# Swaps in a minibinder against a Microscilla STAS/SEC14 domain-containing protein

Target: MVELEYKSDFLEVSYDSENSWIISKWTSSTQHLTVDQYRPEILALAKVFRDHHPFVGSLSLTQDFNFIVDPELQDWVTQQFNDYLPPKSAMVVAAEFISQLSIEQTVQNMETALKYFDNEPEAREWLLGKETKVSKS

Starting binder: METEEERRERRRKRYEENRPKVLEETEKLYEQLLEALKKAKSKKEVRRAKQYYNILSFPLMFFLLAS

The predicted pose of the binder on its target:
């Protein structure tokens, strides 16, 4: 069952209790965000992470995200999620950026992983623990 | 085997030790973004530059938490 946890013009956050995932979607209205509007969105998202911790996965739909998070702001954002990350975080980005970046960045450590995808189905398969068609060669 | 307190202390130390280097690398990416924005001639090019910057810079900060 997927329940809505938070919704604004910029961000929608849901919890999938069957899979134990937090699912977030950033909207195209983010092109009009200011920093003062962005911080409350991050605080709301971090609260959902804390309220459901420990959970299994994060699915972030960022295809329409269109706001610059400068380095100092990004450091602040990072601090809001300290100790509340799930084992797997999948980020879905617009497909046009995958080809430019050769993105197969996977953070490998003992406690958490981050991986980028250009489509939601593959992100969901990875969160479910499936080794995808990439292993076939 | 680490206790929970030992793990938190190790993570906090690593976070603080690595943070200056991660910020420095992120600042370099941000300067590249600003240059790309100066050269951009369309809304699509602006959006592309922003998303490229965000995609490259976020994993640097994520390493601080995941370590």
């Amino acid at each position: 069952m997927v329940e809505l946890e938070y919704k604004s013009d910029f961000l929608e956050v849901s919890y999938d209790s069957e899979n134990s995932w937090i699912i977030s979607k950033w909207t195209s209205s983010t092109q009009h965000l200011t920093v003062d509007q962005y911080r409350p969105e991050i605080l709301a998202l971090a609260k959902v992470f804390r309220d459901h911790h420990p959970f299994v996965g994060s699915l972030s739909l960022t295809q329409d995200f269109n706001f610059i998070v400068d380095p100092e702001l990004q450091d602040w954002v990072t601090q809001q999620f300290n100790d509340y990350l799930p084992p797997k975080s999948a980020m879905v980005v617009a497909a046009e950026f995958i080809s430019q970046l050769s993105i197969e960045q996977t953070v490998q450590n003992m406690e958490t992983a981050l991986k980028y995808f250009d489509n939601e189905p593959e992100a969901r398969e990875w969160l479910l623990g499936k080794e995808t068609k990439v292993s076939k060669s | 085997m680490e206790t929970e307190e030992e793990r938190r202390e190790r993570r906090r130390k690593r976070y603080e030790e690595n943070r200056p280097k991660v910020l420095e690398e992120t600042e370099k990416l941000y300067e590249q973004l600003l240059e790309a924005l100066k050269k951009a001639k369309s809304k699509k090019e602006v959006r592309r530059a922003k998303q490229y910057y965000n995609i490259l810079s976020f994993p640097l900060m994520f390493f601080l938490l995941a370590s």

All structures and binding outcomes here are computed, not measured.

## Round 1: K38A and K50I

Problem: The binder's Lys38, in helix 1, has no steady target contact; its Lys50, in helix 2, rests against target Ile68. Do predictions make K38A with K50I worth synthesizing for tighter binding?

Solution: Yes, likely worth it, and it becomes the incumbent. Ala38 makes no contact, while Ile50 still meets target Ile68. Pairing two hydrophobic side chains may help, though neither swap is tested alone.

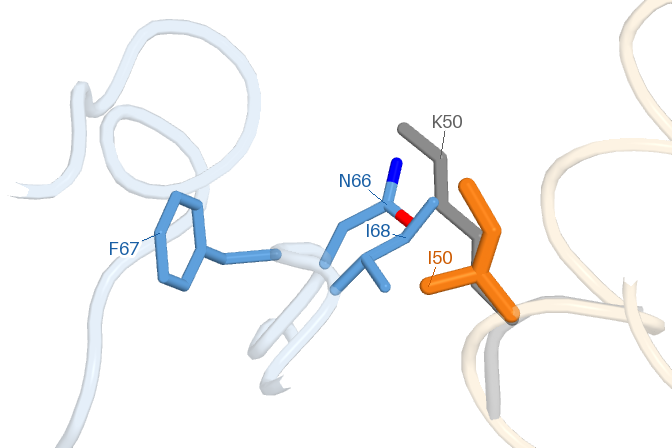
K50I near target Asn66, Phe67 and Ile68, with the old side chain gray, the new one orange and target residues blue. The close-ups each come from a single predicted structure, whose polar contacts are dashed; a bond that most other predictions lack is treated as absent in the text.

## Round 2: R47E and F63A

Problem: In binder helix 2, Arg47 touches target Asn66 and Phe63 has no steady partner. Would R47E with F63A be a stronger or weaker predicted binder?

Solution: Neither; it seems equivalent, so the incumbent stays. Glu47 still touches target Asn66, suggesting that this contact needs no positive charge.

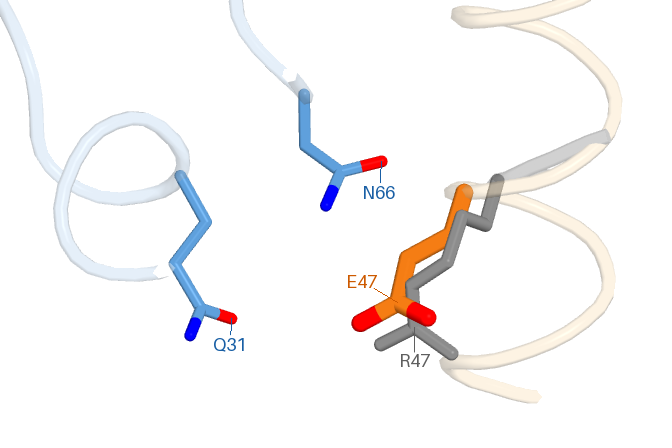
R47E with target Gln31 and Asn66.

## Round 3: R14F

Problem: Arg14, in binder helix 1, makes no lasting target contact. Does R14F lose predicted affinity?

Solution: No, modelled affinity is preserved, and the incumbent stays. Phe14 also finds no partner, which probably explains the indifference.

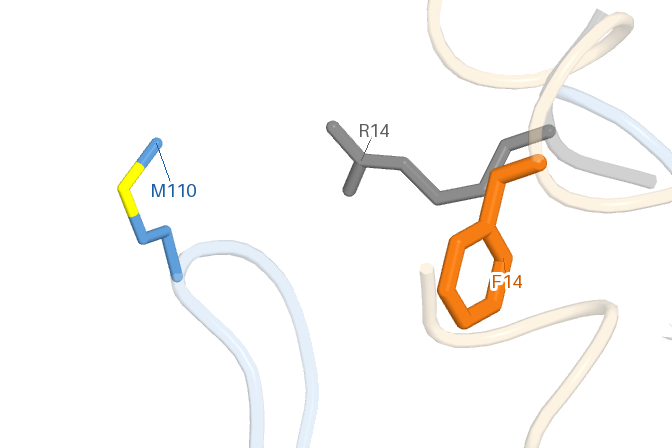
R14F with target Met110.

## Round 4: R19N and F58H

Problem: The binder's Arg19 (helix 1) forms a salt bridge with target Asp75, and its Phe58 (helix 2) lies against target Met91 and Leu114. Is R19N with F58H worth making for tighter predicted binding?

Solution: No, it is expected to bind worse and is dropped. Asn19 loses the bridge, and His58 keeps only target Met91. Either loss could contribute.

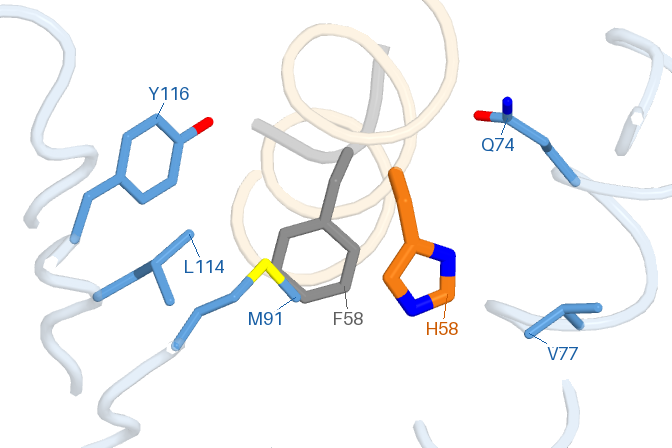
F58H with target Met91, Leu114 and Tyr116.

## Round 5: R19S, N54R and P59V

Problem: Binder Arg19 pairs with target Asp75. In helix 2, Asn54 hydrogen-bonds to the target's Phe67 backbone, and Pro59 touches target Leu114 and Tyr116. Would these swaps strengthen or weaken predicted binding?

Solution: Neither, it seems; the incumbent stays. Ser19 loses contact, Arg54 hydrogen-bonds to target Thr62 and touches Phe65, and Val59 meets target Ile103 and Tyr116. Gains may offset losses.

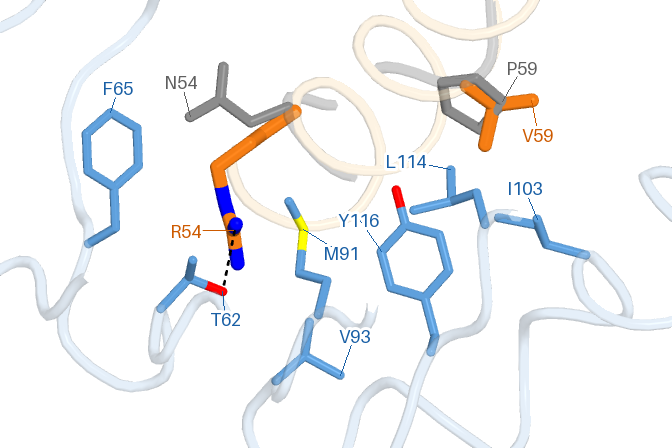
N54R and P59V with target Thr62, Phe65, Ile103 and Tyr116.

## Round 6: L23V, R48H and A66S

Problem: Binder Leu23 (helix 1) touches target Asp75. In helix 2, Arg48 meets target Phe97 and hydrogen-bonds to Gln100, while Ala66 touches target Thr112. Do these swaps cost predicted affinity?

Solution: No, it is preserved, and the incumbent stays. Val23 loses contact, His48 keeps only target Phe97, and Ser66 keeps target Thr112. The lost contacts appear dispensable.

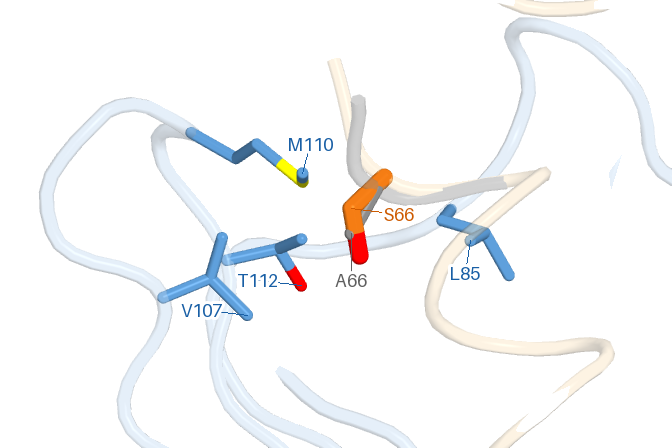
A66S with target Met110 and Thr112.

## Round 7: R19Y and R48T

Problem: Binder Arg19 bridges to target Asp75, and binder Arg48 contacts target Phe97 and Gln100. Is R19Y with R48T worth synthesizing for tighter binding?

Solution: Probably not; predicted binding looks unchanged, and the incumbent stays. Tyr19 leans on target Asp75, while Thr48 keeps target Phe97 and hydrogen-bonds to Glu96. Neither positive charge seems essential.

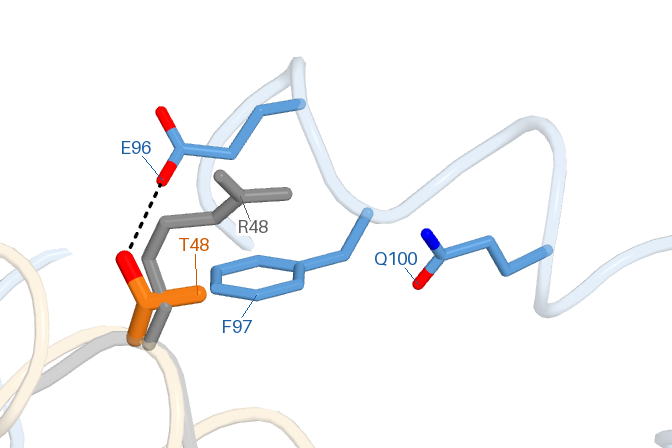
R48T with target Glu96, Phe97 and Gln100.

## Round 8: R11E, L23V and T26S

Problem: In binder helix 1, Arg11 forms a salt bridge with target Glu111, while Leu23 and Thr26 touch target Asp75 and Pro71, respectively. Would this variant be a stronger or weaker predicted binder?

Solution: Weaker, it seems, so it is dropped. Glu11 sits near target Asp83 and Glu111, Val23 loses contact, and Ser26 keeps target Pro71. Repulsion between acids is the likeliest cause, though it is not isolated.

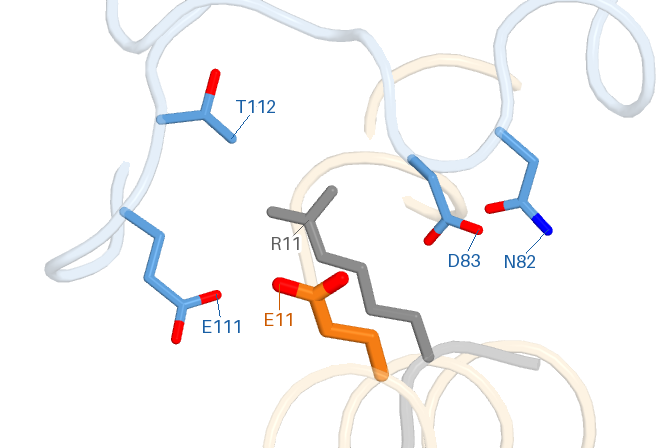
R11E with target Asp83 and Glu111.

## Round 9: Y30L and L37M

Problem: In binder helix 1, Tyr30 covers target Asp70 and Pro71, and Leu37 grazes target Ile68. Does Y30L with L37M lose predicted affinity?

Solution: No, computed affinity holds, and the incumbent stays. Leu30 keeps only target Pro71, while Met37 settles against target Ile68, perhaps compensating.

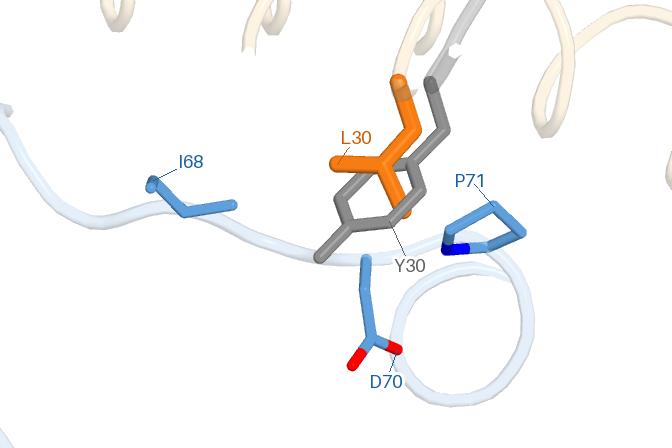
Y30L with target Ile68, Asp70 and Pro71.

## Round 10: E27R, P59S and F63A

Problem: Binder Glu27 (helix 1) touches target Pro71. In helix 2, Pro59 meets target Leu114 and Tyr116, while Phe63 lacks a steady partner. Do predictions make this variant worth synthesizing for tighter binding?

Solution: Yes, likely worth it; all three swaps enter the incumbent. Arg27 adds a salt bridge to target Glu72, Ser59 hydrogen-bonds to target Tyr116, and Ala63 has no partner. Either new polar interaction could explain the gain.

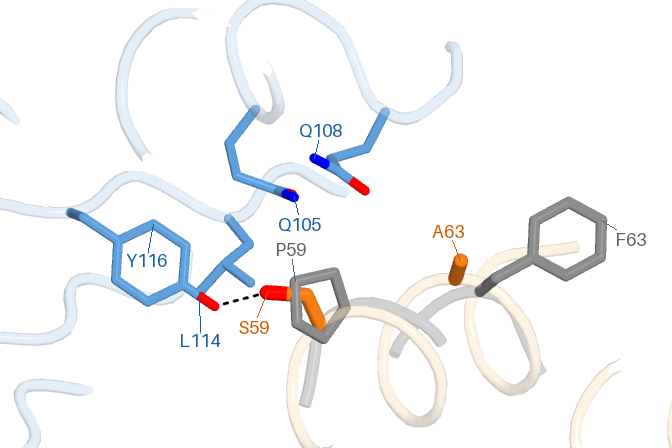
P59S and F63A with target Gln105, Gln108, Leu114 and Tyr116.

## Round 11: Y30F, L56V and S57Y

Problem: Binder Tyr30 covers target Asp70 and Pro71. In helix 2, Leu56 brushes target Leu101 and Glu104, and Ser57 hydrogen-bonds to target Gln74. Would these swaps make a stronger or weaker candidate?

Solution: Far weaker, by prediction, so they are dropped. Phe30 keeps its contacts, Val56 has none, and Tyr57 presses on target Gln74 without the hydrogen bond. Binder Asn54 and Met61 also lose contacts, suggesting that the bulky Tyr57 crowds the interface, though the other swaps may contribute.

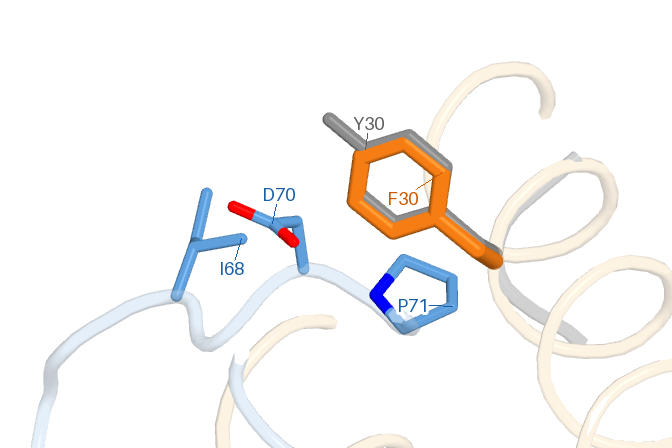
Y30F with target Ile68, Asp70 and Pro71.

## Round 12: I50F, Y52F and L65E

Problem: In binder helix 2, Ile50 touches target Ile68, Tyr52 meets target Phe97 and Gln100, and Leu65 nestles among target Thr78, Phe81, Asn82 and Leu85. Does this variant lose affinity?

Solution: Yes, the predicted loss is large, and the incumbent stays. Phe50 adds target Asn66 and Phe67, while Phe52 keeps only target Gln100. Glu65 hydrogen-bonds to the target's Asn82 backbone but loses Phe81. A charge in this largely hydrophobic patch is a plausible, unisolated cause.

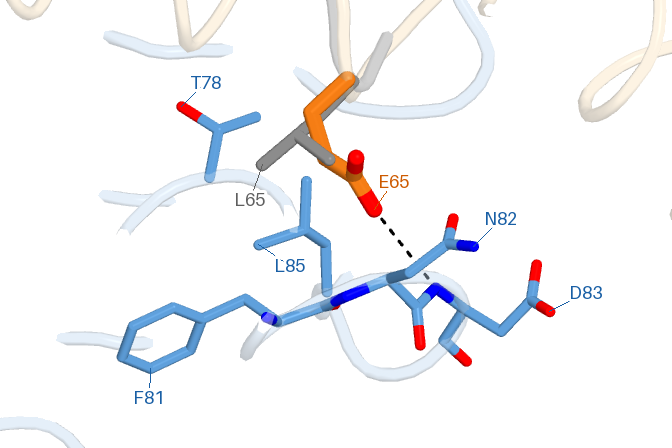
L65E with target Thr78, Phe81, Asn82 and Leu85.

## Round 13: R19M and Y30K

Problem: In binder helix 1, Arg19 pairs with target Asp75, and Tyr30 lies over target Asp70 and Pro71. Is R19M with Y30K worth making for tighter binding?

Solution: No, it is predicted to bind worse and is dropped. Met19 touches target Asp75, while Lys30 bridges to target Asp70 and keeps Pro71. Both positions have tolerated other swaps, so the contacts do not clearly explain the decline.

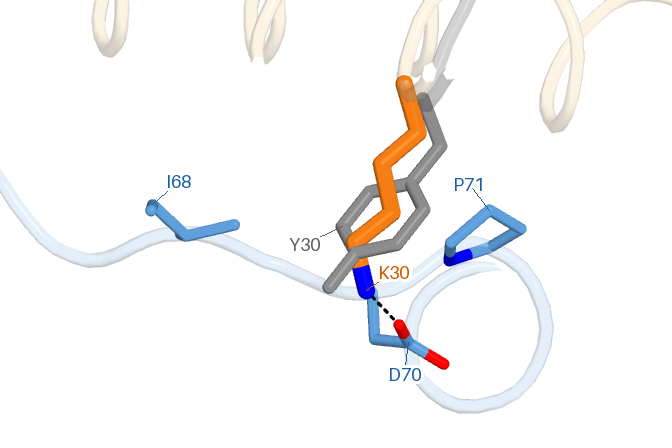
Y30K with target Ile68, Asp70 and Pro71.

## Round 14: F58N

Problem: Phe58, in binder helix 2, rests on target Met91 and Leu114. Would F58N be a stronger or weaker predicted binder?

Solution: Neither; it seems equivalent, and the incumbent stays. Asn58 hydrogen-bonds to target Tyr116, perhaps repaying the lost packing. His58 in round 4 makes no such bond.

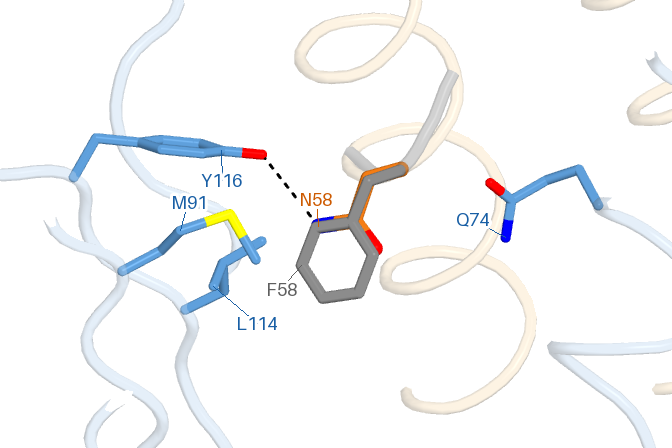
F58N with target Met91, Leu114 and Tyr116.

## Round 15: Y53I

Problem: Tyr53, in binder helix 2, lies against target Val69 and hydrogen-bonds to its backbone. Does Y53I lose affinity?

Solution: Yes, predicted affinity falls sharply, and the swap is dropped. Ile53 makes no steady contact, probably because it lacks tyrosine's reach and hydroxyl group.

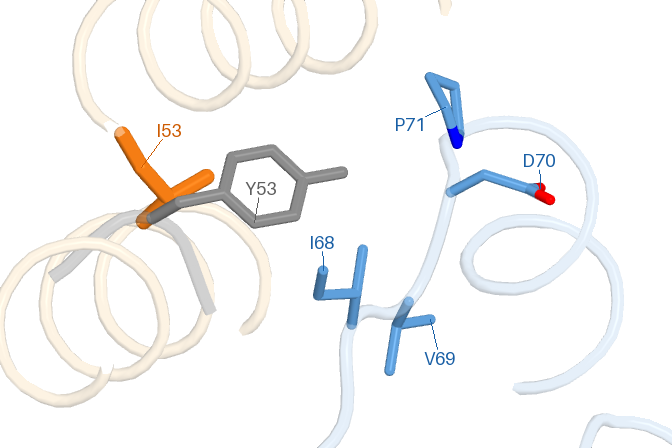
Y53I with target Ile68, Val69, Asp70 and Pro71.

## Round 16: N54F and F62Q

Problem: In binder helix 2, Asn54 touches target Phe65 and hydrogen-bonds to the backbone at Phe67 and Val69. Binder Phe62 contacts target Leu85, Ser89 and Thr112 through Leu114. Is N54F with F62Q worth synthesizing for tighter binding?

Solution: Probably not; modelled binding looks unchanged, and the incumbent stays. Phe54 meets target Thr62, Phe65 and Met91, while Gln62 keeps only target Leu114. Packing gained at one site may balance losses at the other.

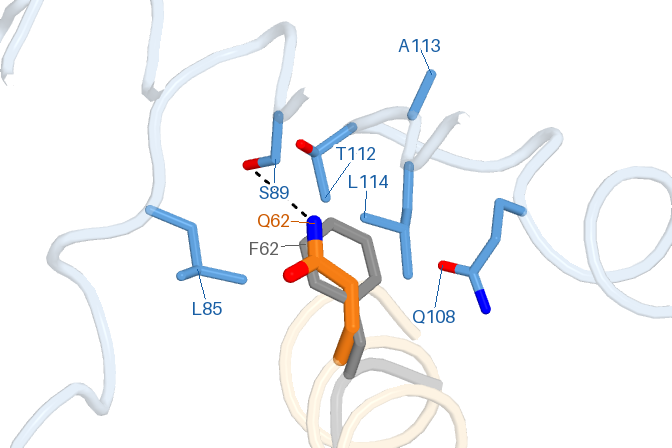
F62Q with target Leu85, Ser89, Thr112, Ala113 and Leu114.

## Round 17: M61W

Problem: Met61, in binder helix 2, touches target Gln74, Val77 and Thr78. Would M61W be a stronger or weaker predicted binder?

Solution: Stronger, it seems, and it becomes the incumbent. Trp61 lies across target Gln74, Asp75 and Thr78. Binder Tyr15 gains hydrogen bonds to target Asp75, although binder Ser57 loses its bond to target Gln74. The broad indole ring probably covers this target helix better.

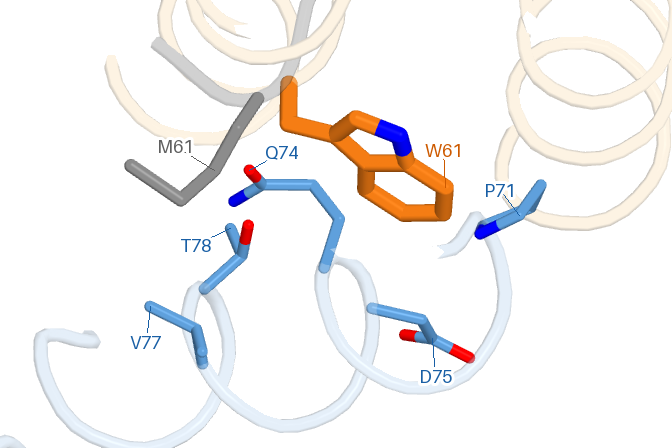
M61W with target Gln74, Asp75, Val77 and Thr78.

## What this target wants from a binder

The best design carries E27R, K38A, K50I, P59S, M61W and F63A. It is predicted to bind far better than the start, with a confidently modelled interface.

Final binder: METEEERRERRRKRYEENRPKVLEETRKLYEQLLEALAKAKSKKEVRRAIQYYNILSFSLWFALLAS

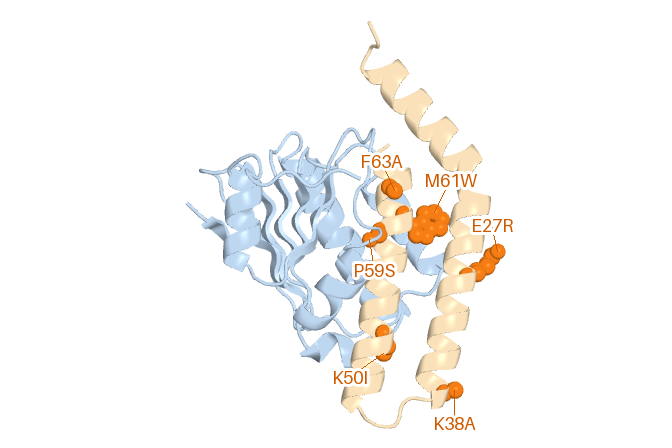
The final complex, with the target pale blue, the binder pale orange and side chains that differ from the start as orange spheres.

The predictions favor an interface carried mainly by binder helix 2. Single swaps give the clearest evidence: tyrosine at 53 to reach the target's Val69 backbone, and tryptophan at 61 to cover the target helix around Asp75. Combined swaps suggest isoleucine at 50, a small residue at 57, serine at 59 and leucine at 65. Binder Ile55, never varied, sits among target Val93, Phe97, Leu101 and Tyr116.

On helix 1, the predictions appear to favor arginines at 11 and 27, facing target Glu111 and Glu72. Binder positions 54, 58 and 62 can accept different chemistry where new contacts seem to replace old ones.

The predictions argue most directly against shortening Tyr53 to isoleucine. With less certainty about each swap's share, they also disfavor bulk at 57, an acid at 11 and a negative charge at 65.